This site asks a binder to cope with opposite charges in close quarters. Arginines and a glutamate project from the target's strands, while the neighboring loops mix aspartates and basic residues with a phenylalanine and a cysteine. The target is a bacterial CDGSH iron-sulfur domain-containing protein, and the binder is a nanobody. Both the structures and the binding effects described here are predictions from computer models, not measurements.

Target sequence: MPTTRITVQNNGSLRVEGDFEIADAEGRVFGLAGRTRVTLCRCGQSKDKPFCDSAHKTCGFDSVVIARDLPPPAPKPAPPVASPPVAPPTA

Starting nanobody: DVQLVESGGGVVQPGGSLRLSCVASGYTDSDLSMGWYRQAPGKEREKVAHIGSYGGIDYADSAKGRFTISRDESKNTVYLQMNSLRPEDTAAYYCRAFDLDYEKEYWGQGTLVTVSS

Residues are numbered sequentially along each chain, not by an antibody scheme. At the start, the binder's CDR1 meets target Arg35 and Arg37, and CDR2 lies against the region around target Lys47, Asp48 and Phe51. CDR3 spans the strands and the stretch from target Cys52 to Lys57. Each round modifies the current lead, initially this starting design, and is compared with it.

## Round 1: binder Asp58

The mutant has tyrosine in place of Asp58 in CDR2; predicted target binding is diminished. The aspartate rests against target Lys47, where its negative charge is a natural match. The tyrosine variant yields no reliable bound structure, so its contacts cannot be read. The change is dropped.

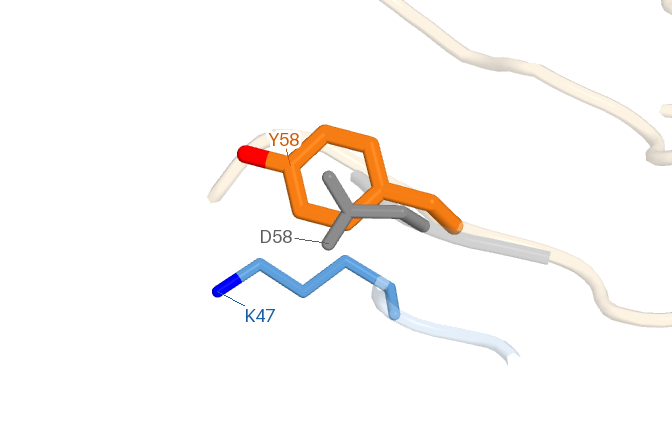
Tyrosine in place of binder Asp58 near target Lys47, with the old side chain gray, the new one orange and target residues blue. Here and below, any dashes link polar atoms that lie close in one sampled model; a bond that most other predictions lack is treated as absent in the text.

## Round 2: binder Gly56

With phenylalanine in place of Gly56 in CDR2, predicted affinity comes out about even with the current lead. Glycine makes a backbone hydrogen bond to target Asp48, whereas the ring lies against target Lys47 and Asp48. Binder Asp58 gains a salt bridge to that lysine, but the binder's own Lys47 also comes near it, and binder His50 and Ser53 lose contacts. Gains and losses seem to cancel, and glycine stays.

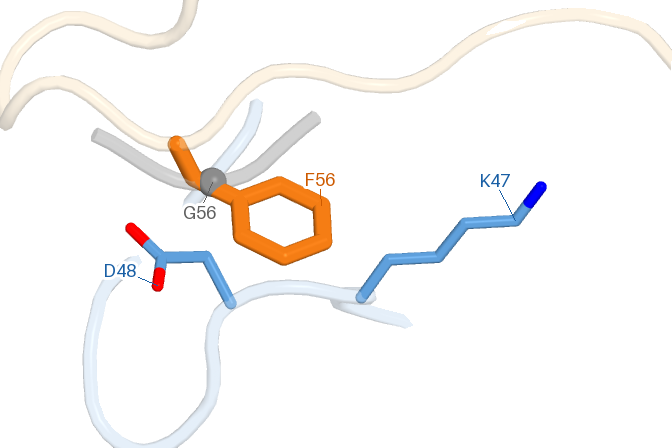
Phenylalanine in place of binder Gly56, with target Lys47 and Asp48.

## Round 3: binder Leu100 and Glu103

For the CDR3 variant with isoleucine in place of Leu100 and methionine in place of Glu103, the interface is predicted to bind worse. Leucine sits against target Thr39 and Cys52, and glutamate hydrogen-bonds to target Gln9 and His56, a role methionine is poorly equipped for. No trustworthy pose emerges, and the blame cannot be divided. Neither change is kept.

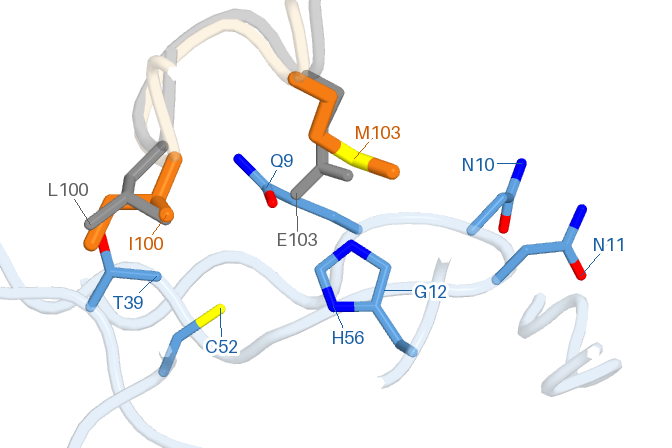
Isoleucine in place of binder Leu100 and methionine in place of Glu103, with target residues including Gln9, Thr39, Cys52 and His56.

## Round 4: binder Asp58

Here is the prediction for leucine in place of Asp58: binding is down. As with tyrosine, the model cannot settle on a convincing complex. Both replacements remove the negative charge beside target Lys47, which suggests that the charge matters. Aspartate stays.

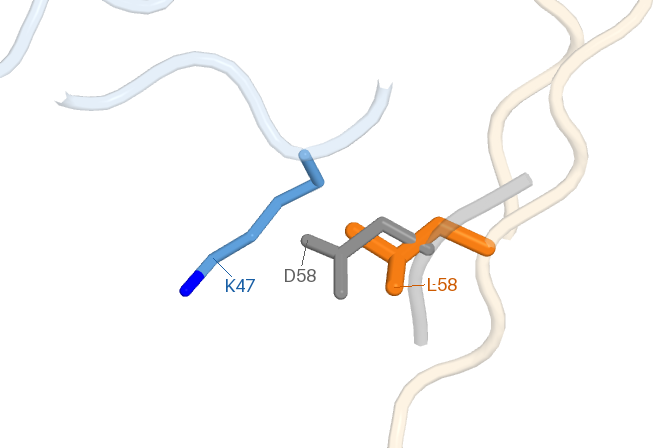
Leucine in place of binder Asp58, with target Lys47.

## Round 5: binder Tyr54

Here phenylalanine in place of Tyr54, in CDR2, is examined. Predicted binding is enhanced by it. Tyrosine lies against target Arg35, Val38 and Phe51 and hydrogen-bonds to Thr39. Phenylalanine keeps Arg35 and Phe51 but turns to target Asp48, touching it and bonding to it through the backbone.

Binder Ser53 also switches its backbone bond from target Arg35 to Asp48, and binder Ser33 gains hydrogen bonds to target Asp53 and Ser54. Removing the hydroxyl apparently lets the loops settle into a better arrangement. This variant becomes the current lead.

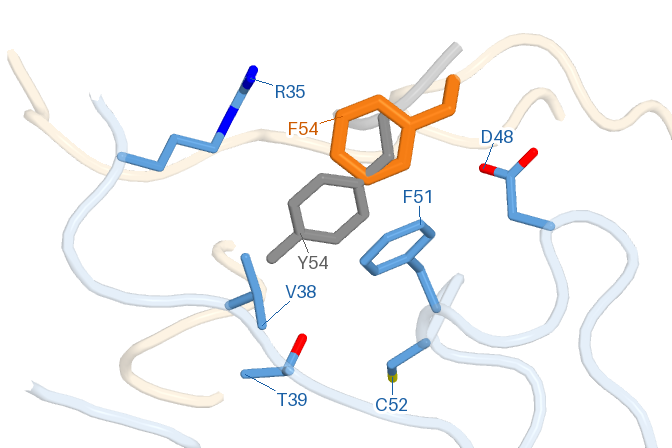
Phenylalanine in place of binder Tyr54, with target residues including Arg35, Thr39, Asp48 and Phe51.

## Round 6: binder Leu100

For the binder in complex with the target, aspartate in place of Leu100 is predicted to be an affinity-reducing change. In the current lead, leucine covers target Cys52 and Asp53. Aspartate offers only a backbone hydrogen bond to target Thr39, and binder Ser33 loses its new bonds. A short, charged group is probably a poor substitute for nonpolar packing here, so leucine stays.

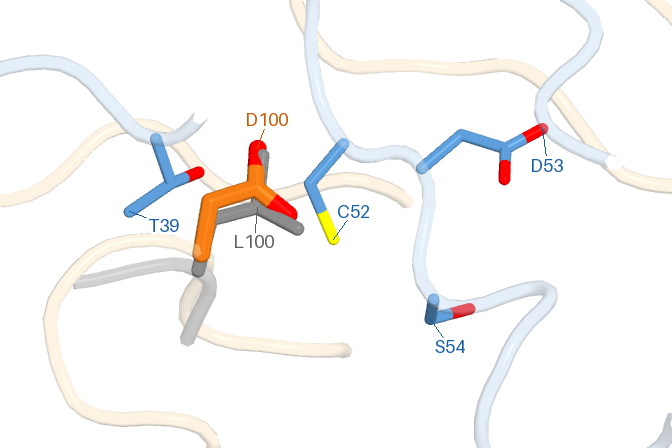
Aspartate in place of binder Leu100, with target Thr39, Cys52, Asp53 and Ser54.

## Round 7: binder Asp101 and Glu103

The mutant has tryptophan in place of Asp101 and aspartate in place of Glu103, both in CDR3; predicted target binding is greatly enhanced. Asp101 forms a salt bridge with target Arg37 and a backbone bond to Arg15. Tryptophan gives these up and spreads across target Arg15, Val16, Glu17, Arg37, Val38 and Thr39. At binder position 103, the shorter acid keeps the hydrogen bond to target His56 but lets go of Gln9 and Ser13.

A broad indole can lie on arginine side chains and shield the strand surface from water. That is a plausible source of the gain, though this round does not separate the changes. Both enter the current lead.

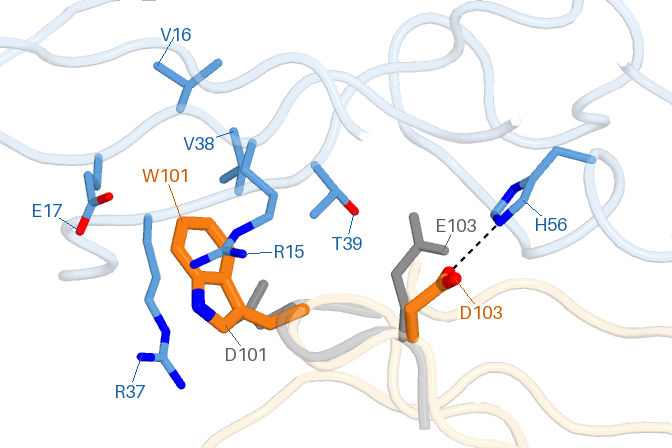
Tryptophan in place of binder Asp101 and aspartate in place of Glu103, with target residues including Arg15, Glu17, Arg37 and His56.

## Round 8: binder Phe54 and Leu100

With tyrosine in place of Phe54 and aspartate in place of Leu100, predicted affinity comes out behind the current lead. Tyrosine retains target Phe51 and the backbone bond to Asp48 but no longer leans on Arg35 or Asp48. Aspartate hydrogen-bonds to target Gln9, Ser13 and Thr39 while leaving Asp53 and Ser54, and binder Ser33 again loses its hold. The added polar bonds do not appear to repay these losses, and both changes are dropped.

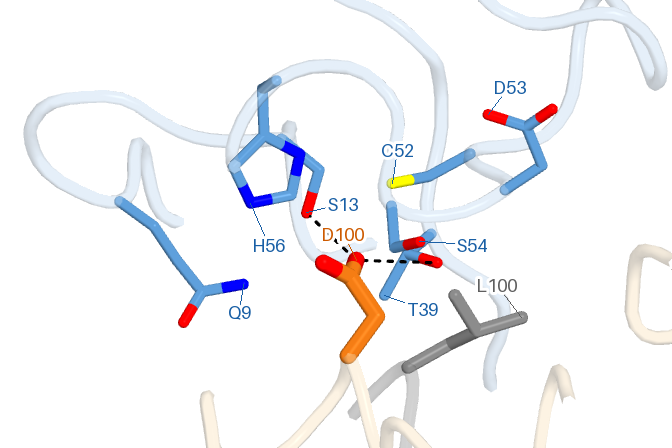
Aspartate in place of binder Leu100, with target residues including Gln9, Ser13, Thr39 and Cys52.

## Round 9: binder Phe98

For the variant with valine in place of Phe98 in CDR3, the interface is predicted to bind better. Phenylalanine touches target Ser54, His56 and Lys57, and valine keeps only Ser54 and Lys57. Binder Asp103 now nestles against target His56 and Lys57 and makes a backbone bond to the lysine, although binder Asp29 and Arg96 lose hydrogen bonds. The smaller side chain may leave room for Asp103 to approach the target's helix. Valine joins the current lead.

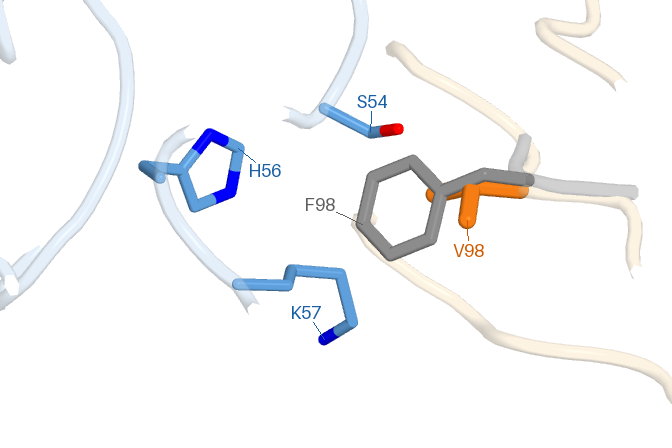
Valine in place of binder Phe98, with target Ser54, His56 and Lys57.

## Round 10: binder Phe54

Here is the prediction for arginine in place of Phe54: binding is down. Arginine preserves the contacts with target Asp48 and Phe51, but where the ring lay against target Arg35 it sets a positive charge beside another. Repulsion is the likely cost, and phenylalanine stays.

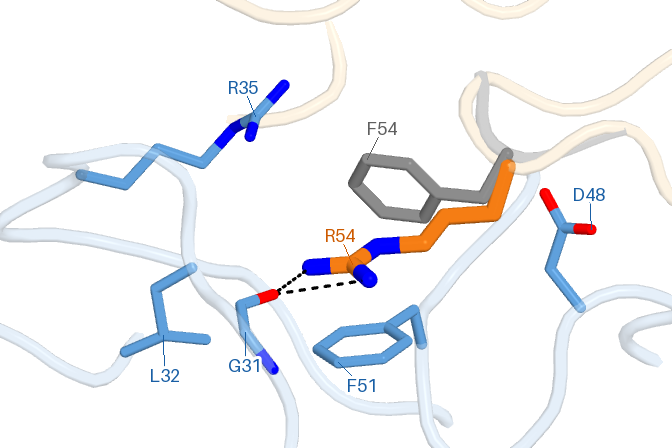
Arginine in place of binder Phe54, with target residues including Arg35, Asp48 and Phe51.

## Round 11: binder Gly56 and Val98

Here aspartate in place of Gly56 is examined together with threonine in place of Val98. Predicted binding is sharply diminished by the pair. The aspartate touches target Lys47 but crowds the like-charged Asp48, which loses its backbone bonds from binder positions 53, 54 and 56. Threonine keeps target Ser54 but loses Lys57.

Since a bulky phenylalanine was tolerated at position 56, charge is a likelier problem there than size, though threonine may share the blame. Neither change is kept.

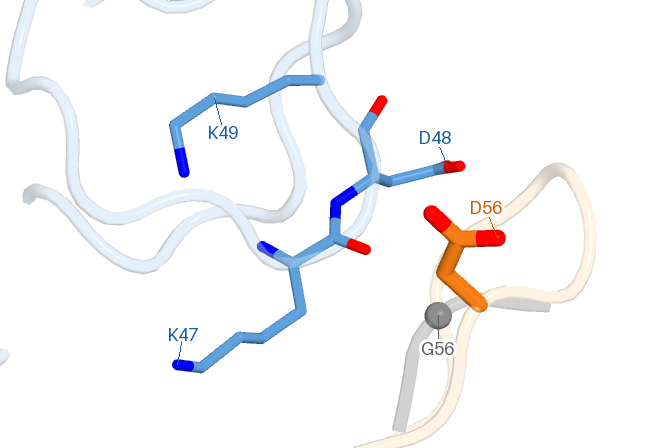
Aspartate in place of binder Gly56, with target Lys47, Asp48 and Lys49.

## Round 12: binder Ser33

For the binder in complex with the target, phenylalanine in place of Ser33 in CDR1 is predicted to be a strongly affinity-reducing change. Serine hydrogen-bonds to target Ser54 and the backbone of Asp53. The ring touches both but bonds to neither. Binder His50 also loses its bond to that backbone, and binder Asp29 its salt bridge to target Arg37. This spot seems to need a small polar group, and serine stays.

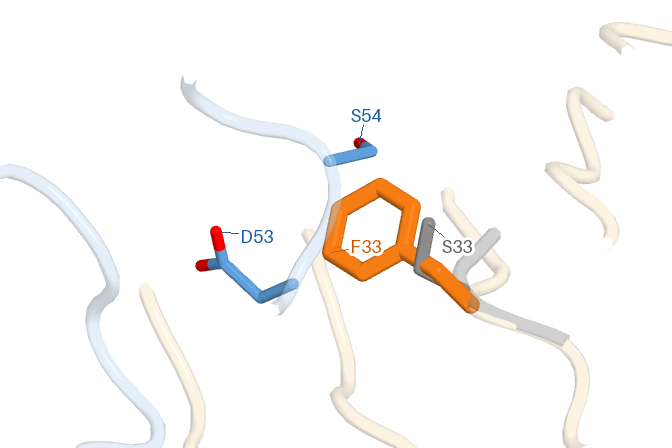
Phenylalanine in place of binder Ser33, with target Asp53 and Ser54.

## Round 13: binder Ile57

The mutant has aspartate in place of Ile57 in CDR2; predicted target binding is essentially preserved. Either side chain only grazes target Lys47, so the added charge is probably too peripheral to matter. The current lead is unchanged.

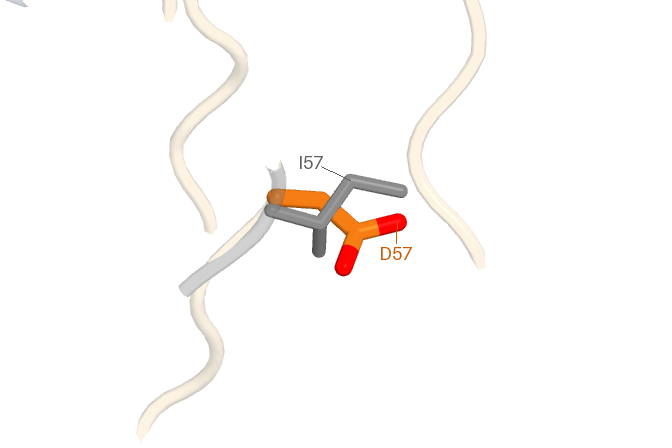
Aspartate in place of binder Ile57, with no target residue near enough to be drawn.

## Round 14: binder Leu100

With isoleucine in place of Leu100, predicted affinity comes out behind the current lead. Isoleucine keeps leucine's contacts with target Cys52, Asp53 and Ser54 and adds Thr39, so the contacts do not explain the loss. Branching closer to the backbone may suit this loop less well. Leucine stays.

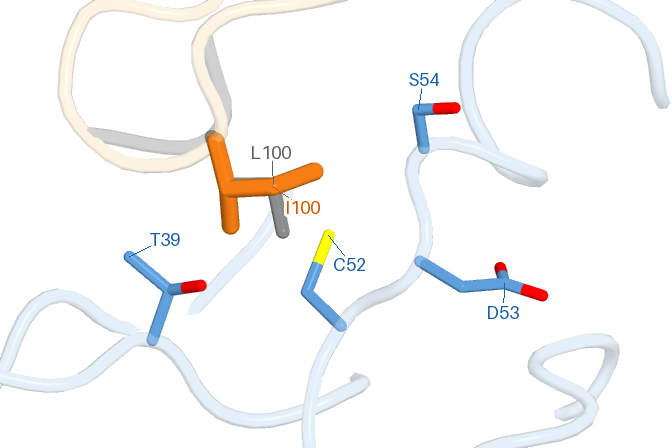
Isoleucine in place of binder Leu100, with target Thr39, Cys52, Asp53 and Ser54.

## Round 15: binder Leu100 and Trp101

For the variant with threonine in place of Leu100 and tyrosine in place of Trp101, the interface is predicted to bind far worse. Threonine hydrogen-bonds to target Thr39 but leaves Asp53. Tyrosine bonds to target Arg15 and Glu17, yet misses Val16 and Val38, which tryptophan covers. Binder Tyr102 engages target Arg37, while binder Asp103 loses its packing against target His56 and Lys57. Exchanging nonpolar coverage for hydrogen bonds again looks costly, though the share of each change is unknown. Both are dropped.

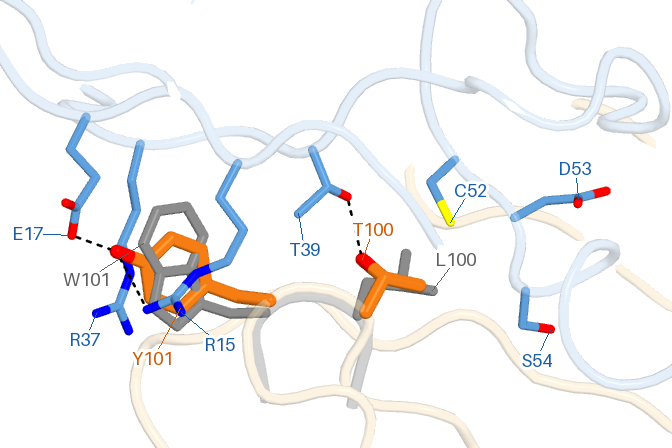
Threonine in place of binder Leu100 and tyrosine in place of Trp101, with target residues including Arg15, Glu17, Thr39 and Cys52.

## Round 16: binder Phe54 and Trp101

Here is the prediction for tyrosine in place of Phe54 with aspartate in place of Trp101: binding is far down. Both starting residues return, and so do their original contacts. Tyrosine leaves target Asp48 for Thr39, and aspartate regains the salt bridge to target Arg37 at the expense of the indole's wide coverage. The result supports the value of phenylalanine and tryptophan as a pair, and both stay.

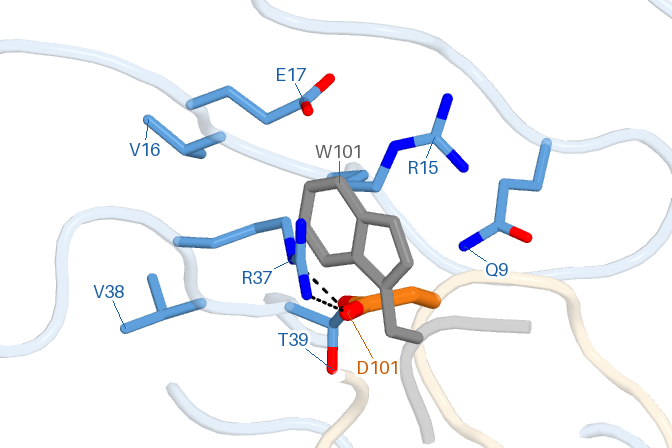
Aspartate in place of binder Trp101, with target residues including Arg15, Glu17, Arg37 and Thr39.

## Round 17: binder Ser53

Here aspartate in place of Ser53, in CDR2, is examined. Predicted binding is diminished by it. The backbone bond to target Asp48 survives and a salt bridge to target Arg35 appears, but the binder's framework Lys75 now sits near that arginine. This repulsion, or the cost of stripping water from the acid, may outweigh the bridge. Serine stays.

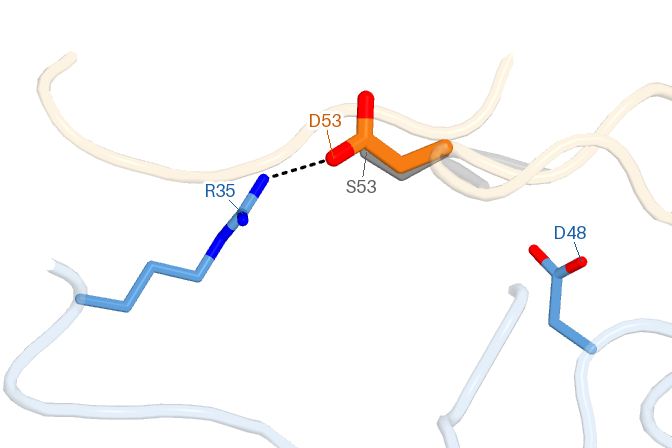
Aspartate in place of binder Ser53, with target Arg35 and Asp48.

## Round 18: binder Tyr102

For the binder in complex with the target, tryptophan in place of Tyr102 in CDR3 is predicted to be an affinity-neutral change. Tyrosine merely brushes target Arg37, and tryptophan brushes Arg15 as well. A larger ring seems to add little where it cannot lie against the surface, so it is not kept.

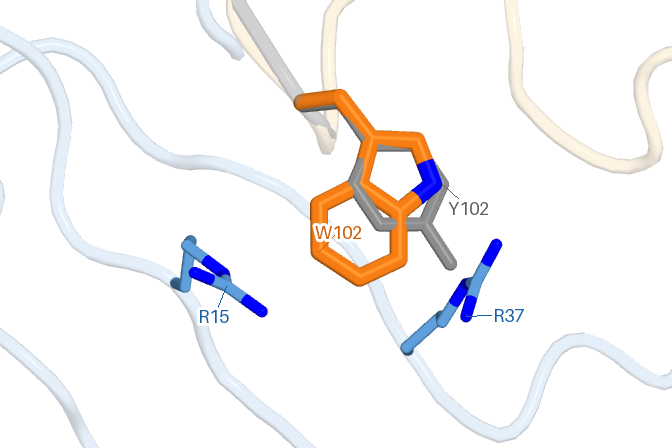
Tryptophan in place of binder Tyr102, with target Arg15 and Arg37.

## Round 19: binder Asp29 and Arg96

The mutant has leucine in place of Asp29 in CDR1 and isoleucine in place of Arg96 in CDR3; predicted target binding is roughly preserved. Leucine forfeits the salt bridge to target Arg37. Arginine only skims target Ser54, Lys57 and Thr58, and isoleucine makes no lasting contact. Binder His50 gains a hydrogen bond to target Ser54, and binder Glu105 a salt bridge to target Lys57, which may compensate. Neither change is kept.

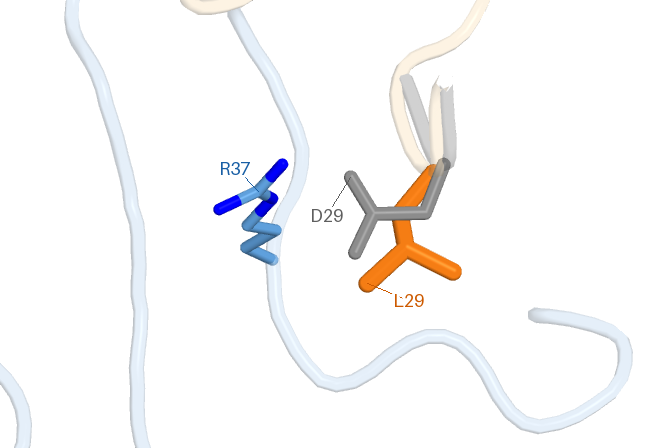
Leucine in place of binder Asp29, with target Arg37.

## What the predictions favor

The best design overall is the lead from round 9, which differs from the start by Phe54, Val98, Trp101 and Asp103. It is predicted to bind far better than the starting nanobody, and its interface is modelled with confidence.

Final sequence: DVQLVESGGGVVQPGGSLRLSCVASGYTDSDLSMGWYRQAPGKEREKVAHIGSFGGIDYADSAKGRFTISRDESKNTVYLQMNSLRPEDTAAYYCRAVDLWYDKEYWGQGTLVTVSS

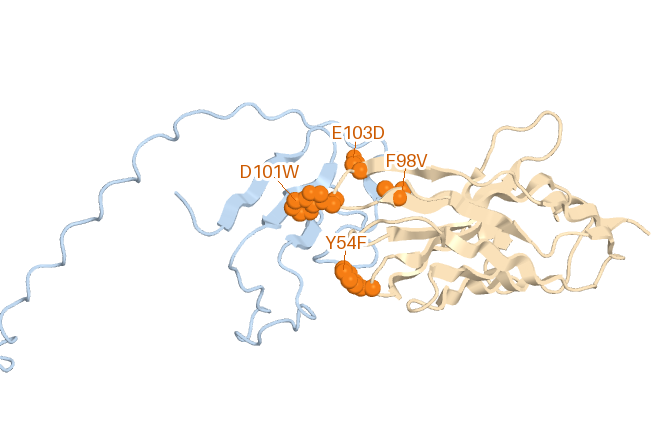
The whole final complex, with the target pale blue, the binder pale orange and the side chains that differ from the start as orange spheres.

The predictions favor well-fitted nonpolar side chains at the main contact points. At binder position 101, that means tryptophan across the strands bearing target Arg15 and Arg37, although it was only tested alongside other changes. Position 54 does best with phenylalanine against target Arg35 and Phe51. Position 100 prefers leucine over target Cys52 to Ser54, even to isoleucine, and position 98 prefers a compact valine beside target Lys57.

Polar contacts frame these residues. The models favor serine at binder position 33 for target Asp53 and Ser54, and a CDR2 backbone free to bond to target Asp48. They also retain acids at binder positions 58 and 103, facing target Lys47 and the His56–Lys57 pair respectively. Binder positions 57 and 102 tolerate the changes tried, as do 29 and 96 together.

The predictions argue against bulk at binder position 33, positive charge near target Arg35 and, less certainly, negative charge beside target Asp48. Above all, they discourage giving up snug nonpolar packing for an extra hydrogen bond or salt bridge.